Reading an antibody interface on a BIG2 domain

A lone tyrosine stands out in this site, its ring projecting from a loop toward the antibody's light chain. The target is a BIG2 domain-containing protein from an unclassified Caudoviricetes virus, possibly just one domain of it, and the binder is an antibody Fv. Every structure here, and every gain, loss or tie, comes from computation and not from experiment.

Target sequence: MRVATNPEPRLLTSFRVDNTDISGNVGGNATVKASYFTPADAADKSLTATVDDNTVATVTDNKDNTYTVNFLKAGTTKVHWVANDGGGAKVDANVTVTAAQ

Starting design: VH: DVQLQESGPSLVKPSQTLSLTCSVTGDSISTQLWSWIRKFPGNRLEYMGYVSTTGRTYYNPSLKSRISITRDTSKNQYYLDLNSVTTEDTATYYCANSNFDYWGQGTLVTVSA VL: DIVLTQSPATLSVTPGNSVSLSCRASQSIEVHLHWYQQKSHESPRLLIKFAEFLESGIPSRFSGSGSGTDFTLSINSVETEDFGMYFCQQAYYSPYTFGGGTKLEIK

A model of the two together, with the target as the first chain:
Amino acid sequence: MRVATNPEPRLLTSFRVDNTDISGNVGGNATVKASYFTPADAADKSLTATVDDNTVATVTDNKDNTYTVNFLKAGTTKVHWVANDGGGAKVDANVTVTAAQ
Amino acid sequence: DVQLQESGPSLVKPSQTLSLTCSVTGDSISTQLWSWIRKFPGNRLEYMGYVSTTGRTYYNPSLKSRISITRDTSKNQYYLDLNSVTTEDTATYYCANSNFDYWGQGTLVTVSA
Amino acid sequence: DIVLTQSPATLSVTPGNSVSLSCRASQSIEVHLHWYQQKSHESPRLLIKFAEFLESGIPSRFSGSGSGTDFTLSINSVETEDFGMYFCQQAYYSPYTFGGGTKLEIK
């Protein structure tokens, strides 16, 4: 058995987003920030954000650890953030979009 | 709801390999990092390492080349192997997820002749 | 490795009184400090992440504060179910490390 004797990249083990229960009206948006990347010496803290139902909402990566969720149609869906380093750290959020008045 | 359960021998002789299994239910082990932690007599906790969703590992340097963490995604299990044990490896061994919000019940392993 | 020093080692308290438990890091860990409770024959239970964020299902009598090197876990009006061991843990640098623990016991 060969144990790692060379430095290996530290994987991201967790992070948080500042809103996991995102809501708003059709035509609006919300900004969500990712933070608390753990450990601080993780080699790659980049994330990919996706939405389950892109007819209800979309997500835009602003490239500054913030994400804009755009509300397109009344309904519910989820946003998923996943670490790009292959370690599997992830966060999910619920999205509720309400018809405009 | 995620549940973790450790299993393996409770007694290991010095110089042998300590081998433990963590069985995971309620989530696929392919979806996050899974860790091993141990608690020595006297309440000292030590983080041992993790295995990632792609099988990459991190090991505490204190364990040097003695530790191996592996997984079997078809059984939804991950494993600890600790080589060349001494009585100083006597501890309660825990498996846990990457956020440390789910822990197994722990299994006491005694290293004794 | 980052050393976490917890004090006191043992804290005796009458139920209904409030207590504070200390955790000091050997170098700055910013806010990457978590608190756990462990009762006899149980696994650790996560109470607080990132110095101050109370985990779901944990009673509001628990709170945390601090940043850098000095951290405090506070329990307002201790209940009989709160007796046991309390550990702090840093998640700032690998390897993660734990404090030596504080035993909270009935006076």

Binder residues are marked HC (heavy chain) or LC (light chain) and numbered sequentially along each chain; unmarked residues belong to the target. Initially, the HC meets Leu11, Thr13 and the Gly86–Gly88 loop, while the LC lies along Tyr36–Asp41 and reaches Arg10, Thr13 and Arg16. Each variant is compared with the parent, the best design so far.

What happens with HC Y50F + LC Y96M? The pair is predicted to be deleterious. In CDR-H2, HC Phe50 still rests against Leu11 and Thr13 but lacks the hydroxyl that bonded to the Leu11 backbone. In CDR-L3, LC Tyr96 donated or accepted a hydrogen bond at Thr13 and lay against Thr38 and Pro39, whereas methionine makes no lasting contact. Either loss could be responsible.

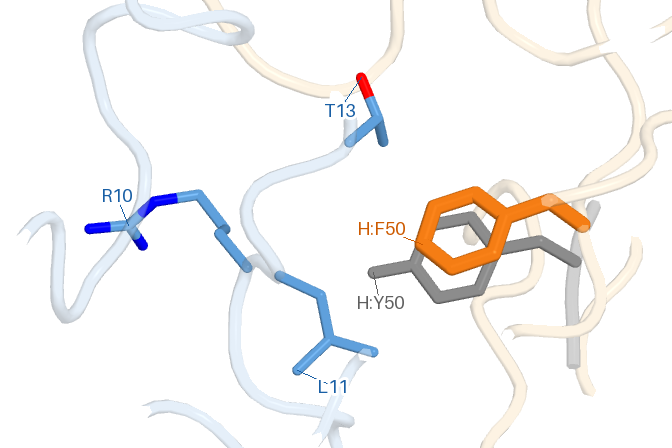
HC Y50F beside Arg10, Leu11 and Thr13, with the old side chain gray, the new one orange and target residues blue. Each close-up shows one of several predicted models, with close polar atoms joined by dashes; the text counts only contacts that most of the models share.

How does HC S52D fare? It is predicted to be deleterious. This CDR-H2 serine sits against Gly87, and aspartate keeps that contact while also reaching Leu11. The contacts alone do not explain the decline, though a charge beside a leucine and a glycine may be poorly compensated.

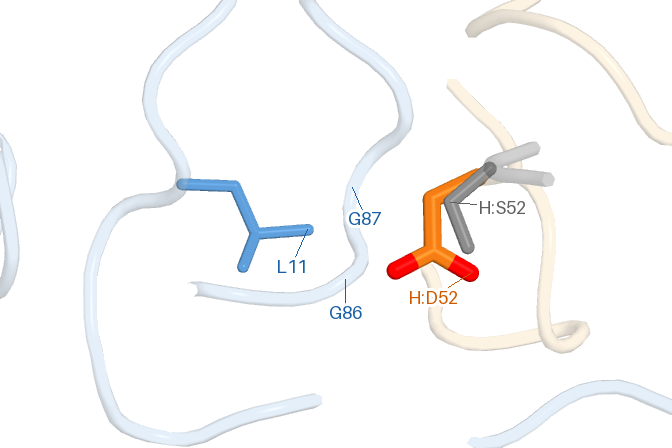
HC S52D near Leu11, Gly86 and Gly87.

What about HC T53I, next door? The prediction is neutral, so the parent stays. Threonine hydrogen-bonds to the Gly86 backbone and covers Gly87 and Gly88. Isoleucine gives up the bond but lies against all three glycines, plausibly an even trade.

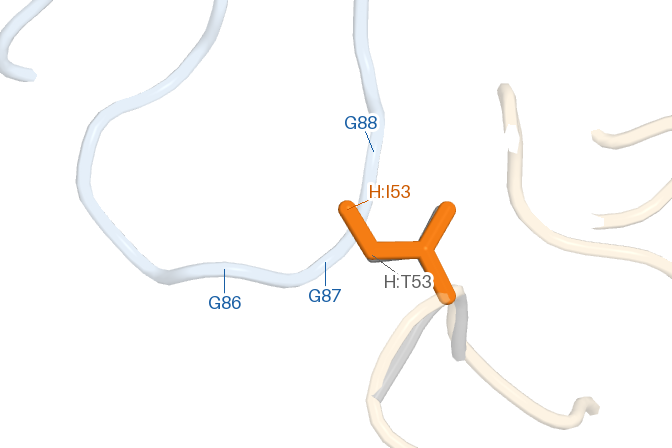
HC T53I at Gly86, Gly87 and Gly88.

What does LC Y96K do? A deleterious effect is predicted. Lysine only grazes Thr13, losing the tyrosine's hydrogen bond and its contact with Thr38 and Pro39. New hydrogen bonds elsewhere, from HC Leu33 to Gly87, HC Thr53 to Gly86 and LC His32 to Thr38, apparently fail to compensate.

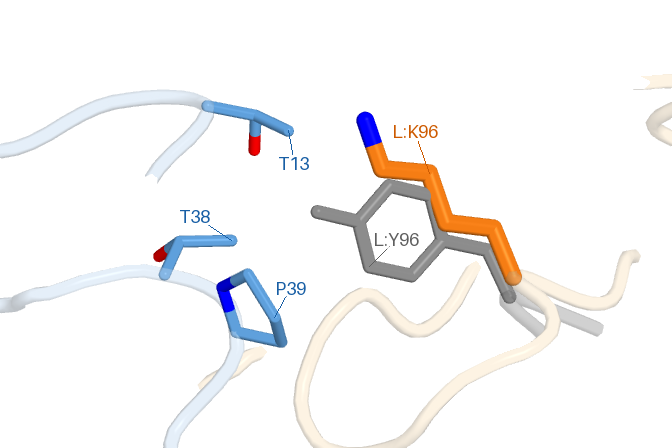
LC Y96K with Thr13, Thr38 and Pro39.

And LC Y96R? This too is predicted to be deleterious. Arginine leans on Thr13 without bonding to it and leaves Thr38 and Pro39, although LC His32 picks up Thr38. A flexible cation seems a poor substitute for a ring on this uncharged patch.

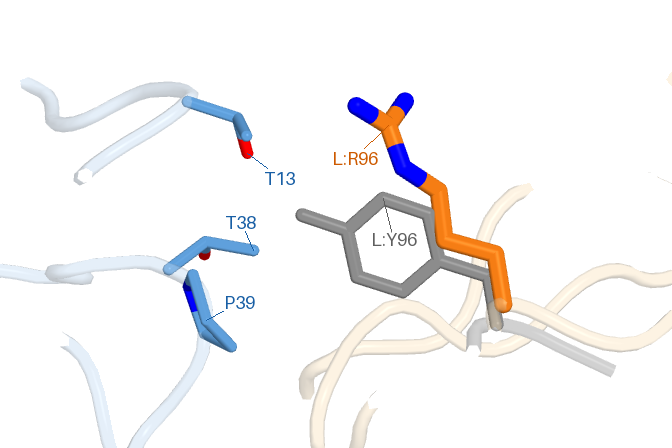
LC Y96R with Thr13, Thr38 and Pro39.

Where does HC Y58L + LC Y96H land? The combination is predicted to be deleterious. In CDR-H2, HC Tyr58 only brushed Arg10, and leucine brushes Asn6 and Glu8 instead. LC His96 scarcely reaches Thr13. HC Arg56 also loses its bond to the Asp85 backbone, while HC Leu33 gains a backbone bond to Gly87. Blame cannot be divided, but every replacement at LC 96 forfeits the same contacts, suggesting that tyrosine's reach and hydroxyl matter.

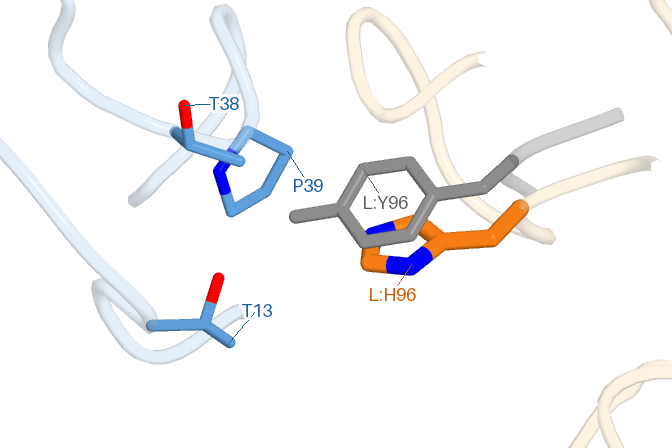
LC Y96H with Thr13, Thr38 and Pro39.

What follows from LC H32Y + LC F50Y? The pair is predicted to be beneficial and becomes the parent. In CDR-L1, LC Tyr32 keeps the histidine's hydrogen bond to the Phe37 backbone and adds ring contact with Tyr36, Phe37 and Thr38. In CDR-L2, LC Tyr50 stays against Arg16 and Tyr36, while its new hydroxyl bonds to Ser14, Thr38 and the Tyr36 backbone. LC Tyr96 also settles against Thr13. Tyrosines probably suit this surface because it offers both packing and polar partners, but neither mutation can be credited alone.

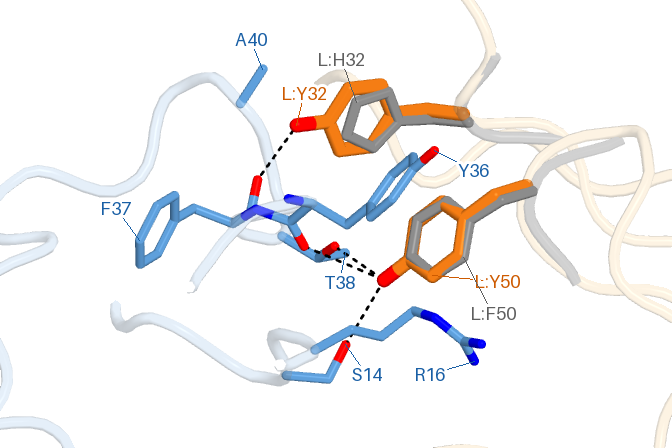
LC H32Y + LC F50Y among Ser14, Arg16, Tyr36, Phe37, Thr38 and Ala40.

What is the effect of HC Y50D? It is predicted to be beneficial and is carried forward. Aspartate abandons the tyrosine's contacts with Leu11 and Thr13 and forms a salt bridge with Arg10. Around it, HC Arg56 shifts from the Asp85 backbone to that of Pro9, HC Thr53 bonds to the Gly87 backbone, and LC Ser94 stops resting on Arg10. Charge pairing likely outweighs the lost ring, a compensation phenylalanine could not offer.

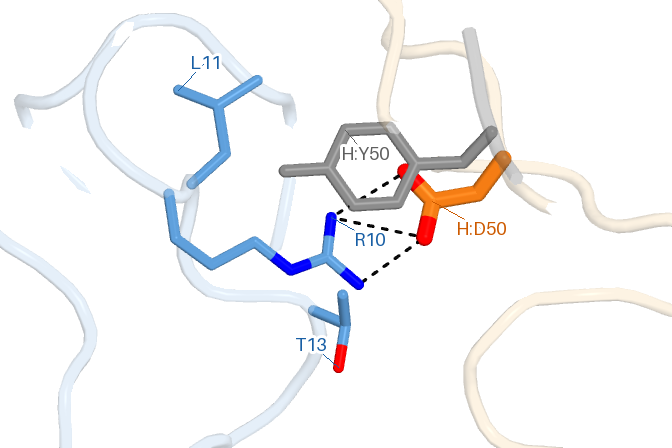
HC Y50D beside Arg10, Leu11 and Thr13.

How does HC Q32E compare? It is predicted to be neutral and is not kept. The CDR-H1 glutamine skims Gly88, while glutamate lies against Lys90. No salt bridge appears, so merely approaching an opposite charge seems insufficient.

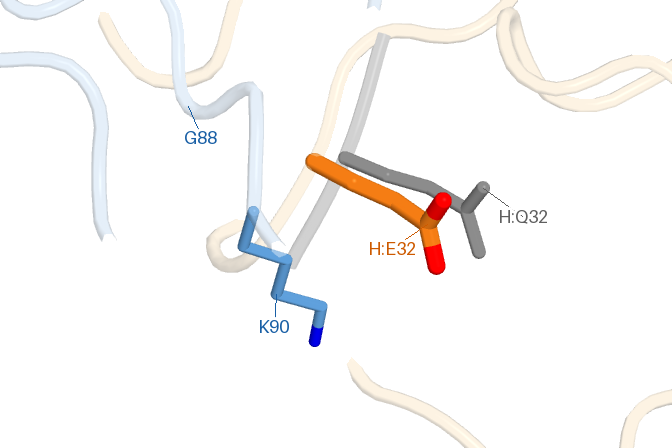
HC Q32E near Gly88 and Lys90.

What comes of HC Y59N? Again the prediction is neutral, leaving the parent unchanged. This CDR-H2 position hydrogen-bonds to Asn6 through its own backbone both before and after, which probably explains why the side chain matters little.

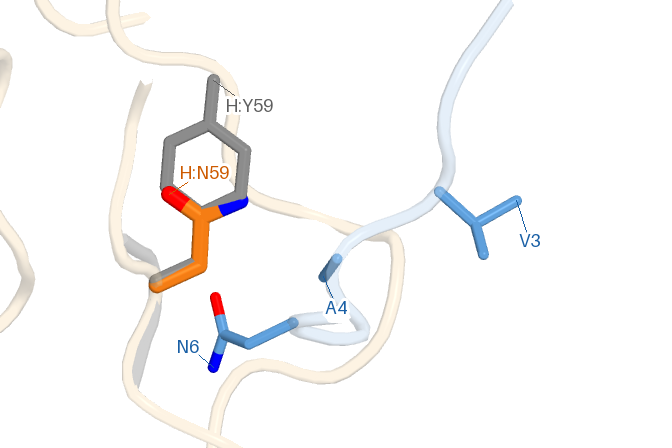
HC Y59N near Val3, Ala4 and Asn6.

And HC Y58H? The mutation is predicted to be deleterious. In the current parent, HC Tyr58 lies against both Asn6 and Arg10. Histidine stays on Arg10 and hydrogen-bonds to it, but loses Asn6. HC Arg56 leaves Glu8 and Pro9 for the Asp85 backbone, while HC Thr31 gains a bond to Lys90 and LC Ser94 returns to Arg10. The larger ring may help hold CDR-H2 against the Asn6–Arg10 stretch.

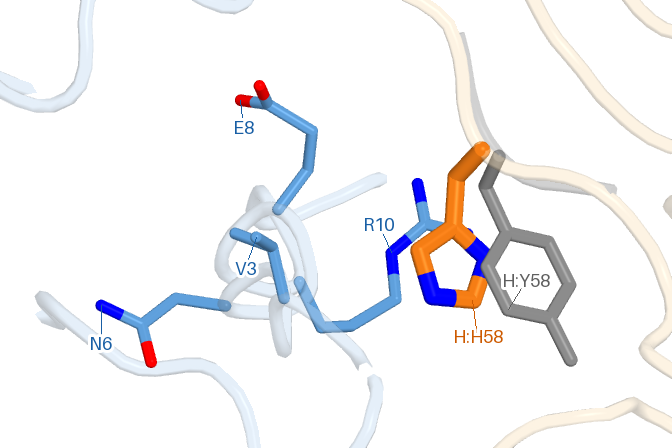
HC Y58H with Val3, Asn6, Glu8 and Arg10.

What does HC T53I + LC V31E bring? A beneficial effect is predicted, and both mutations enter the parent. HC Ile53 loses the threonine's side-chain bonds to Gly86 and Gly87, but keeps the backbone bond to Gly87 and still covers Gly87 and Gly88. In CDR-L1, LC Val31 rested on Tyr36, which glutamate hardly meets. These contacts do not account for the gain. HC T53I was neutral alone, but in an earlier parent, so the credit cannot safely go to LC V31E.

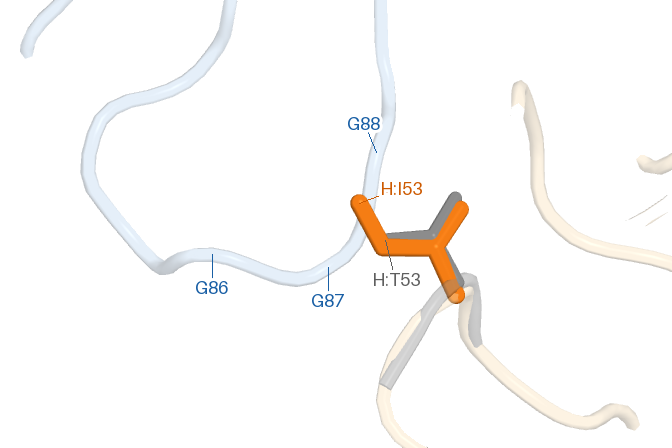
HC T53I at Gly86, Gly87 and Gly88.

How about HC Y58V + LC Y32W? Together they are predicted to be deleterious. HC Val58 loses Asn6 and Arg10 and finds no stable partner. LC Trp32 keeps the Tyr36–Thr38 contacts and the Phe37 backbone bond, adding a bond to Thr38 but losing Ala40. Elsewhere, the HC Asp50 salt bridge and the LC Ser94 hydrogen bond to Arg10 both disappear, and LC Tyr96 eases off Thr13. Disruption around Arg10 would fit the histidine result at HC 58, though tryptophan may contribute.

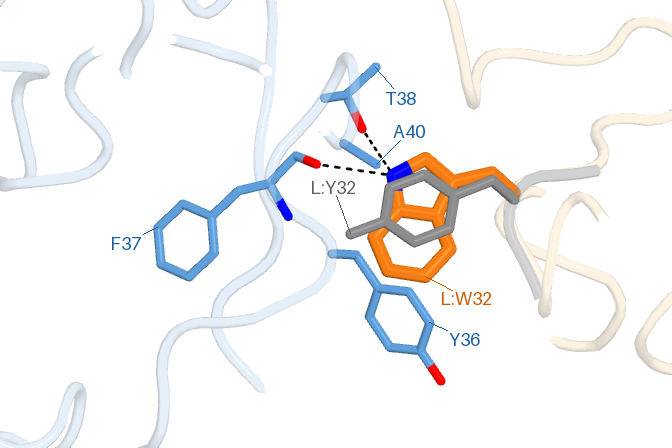
LC Y32W with Tyr36, Phe37, Thr38 and Ala40.

What happens with LC Y32F? It is predicted to be neutral, and tyrosine is retained. Phenylalanine stays against Tyr36 and Thr38 but loses Ala40 and Phe37, including the hydrogen bond. The ring therefore appears to matter more here than the hydroxyl.

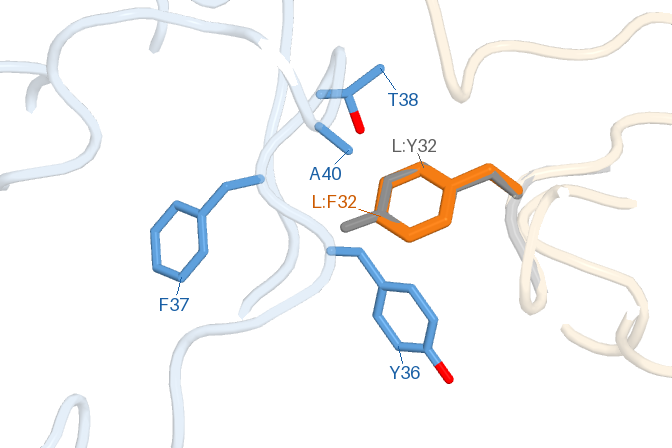
LC Y32F with Tyr36, Phe37, Thr38 and Ala40.

How does HC L33S + LC Y92E fare? The pair is predicted to be strongly deleterious. In CDR-H1, HC Leu33 covers Gly87, Gly88 and Ala89, whereas serine only skims Gly87; HC Ile53 gains contact with Gly86. In CDR-L3, LC Glu92 preserves the tyrosine's packing and backbone bond with Ala40. Lost hydrophobic cover on the glycine loop is the likelier cause, but the added charge is not ruled out.

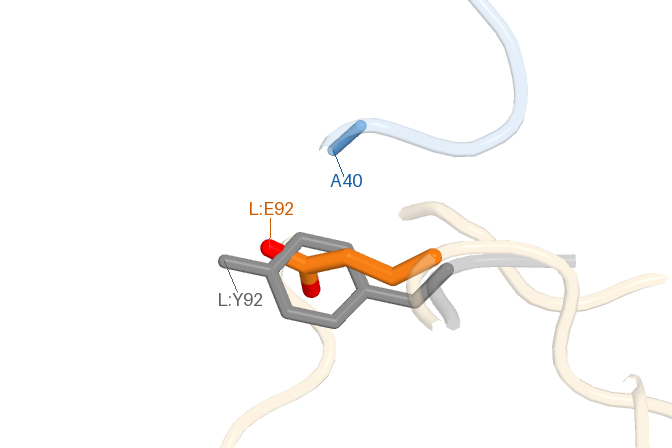
LC Y92E beside Ala40.

The best design overall carries HC Y50D + HC T53I + LC V31E + LC H32Y + LC F50Y. It is predicted to be far better than the start, and its interface is modelled with confidence.

Final design: VH: DVQLQESGPSLVKPSQTLSLTCSVTGDSISTQLWSWIRKFPGNRLEYMGDVSITGRTYYNPSLKSRISITRDTSKNQYYLDLNSVTTEDTATYYCANSNFDYWGQGTLVTVSA VL: DIVLTQSPATLSVTPGNSVSLSCRASQSIEEYLHWYQQKSHESPRLLIKYAEFLESGIPSRFSGSGSGTDFTLSINSVETEDFGMYFCQQAYYSPYTFGGGTKLEIK

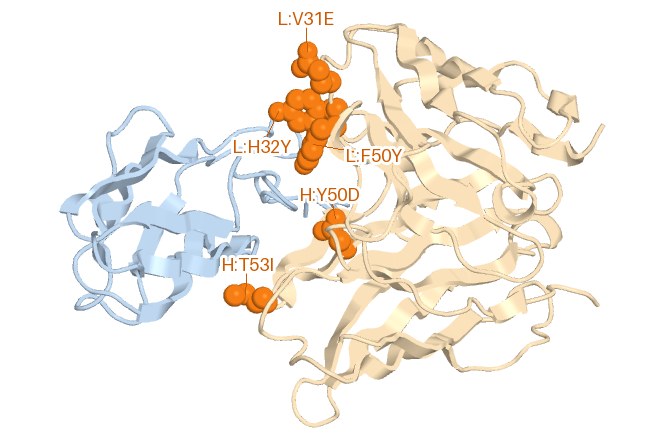
The whole final complex, with the target pale blue, the binder pale orange and side chains that differ from the start as orange spheres.

For this target, the predictions favor an acid at HC 50 to pair with Arg10, with tyrosine alongside at HC 58 and HC Arg56 reaching Glu8 and Pro9. Around Tyr36–Pro39 they favor aromatic side chains: tyrosine at LC 96 to span Thr13, Thr38 and Pro39, tyrosine at LC 50 for its ring and hydroxyl, and tyrosine or phenylalanine at LC 32. The glycine loop appears to suit leucine at HC 33 and either isoleucine or threonine at HC 53, while HC 32 and HC 59 tolerate the changes tried. The predictions argue against aspartate at HC 52, cations at LC 96 and smaller side chains at HC 58, and, on paired evidence only, against shrinking HC 33 or making LC 92 acidic.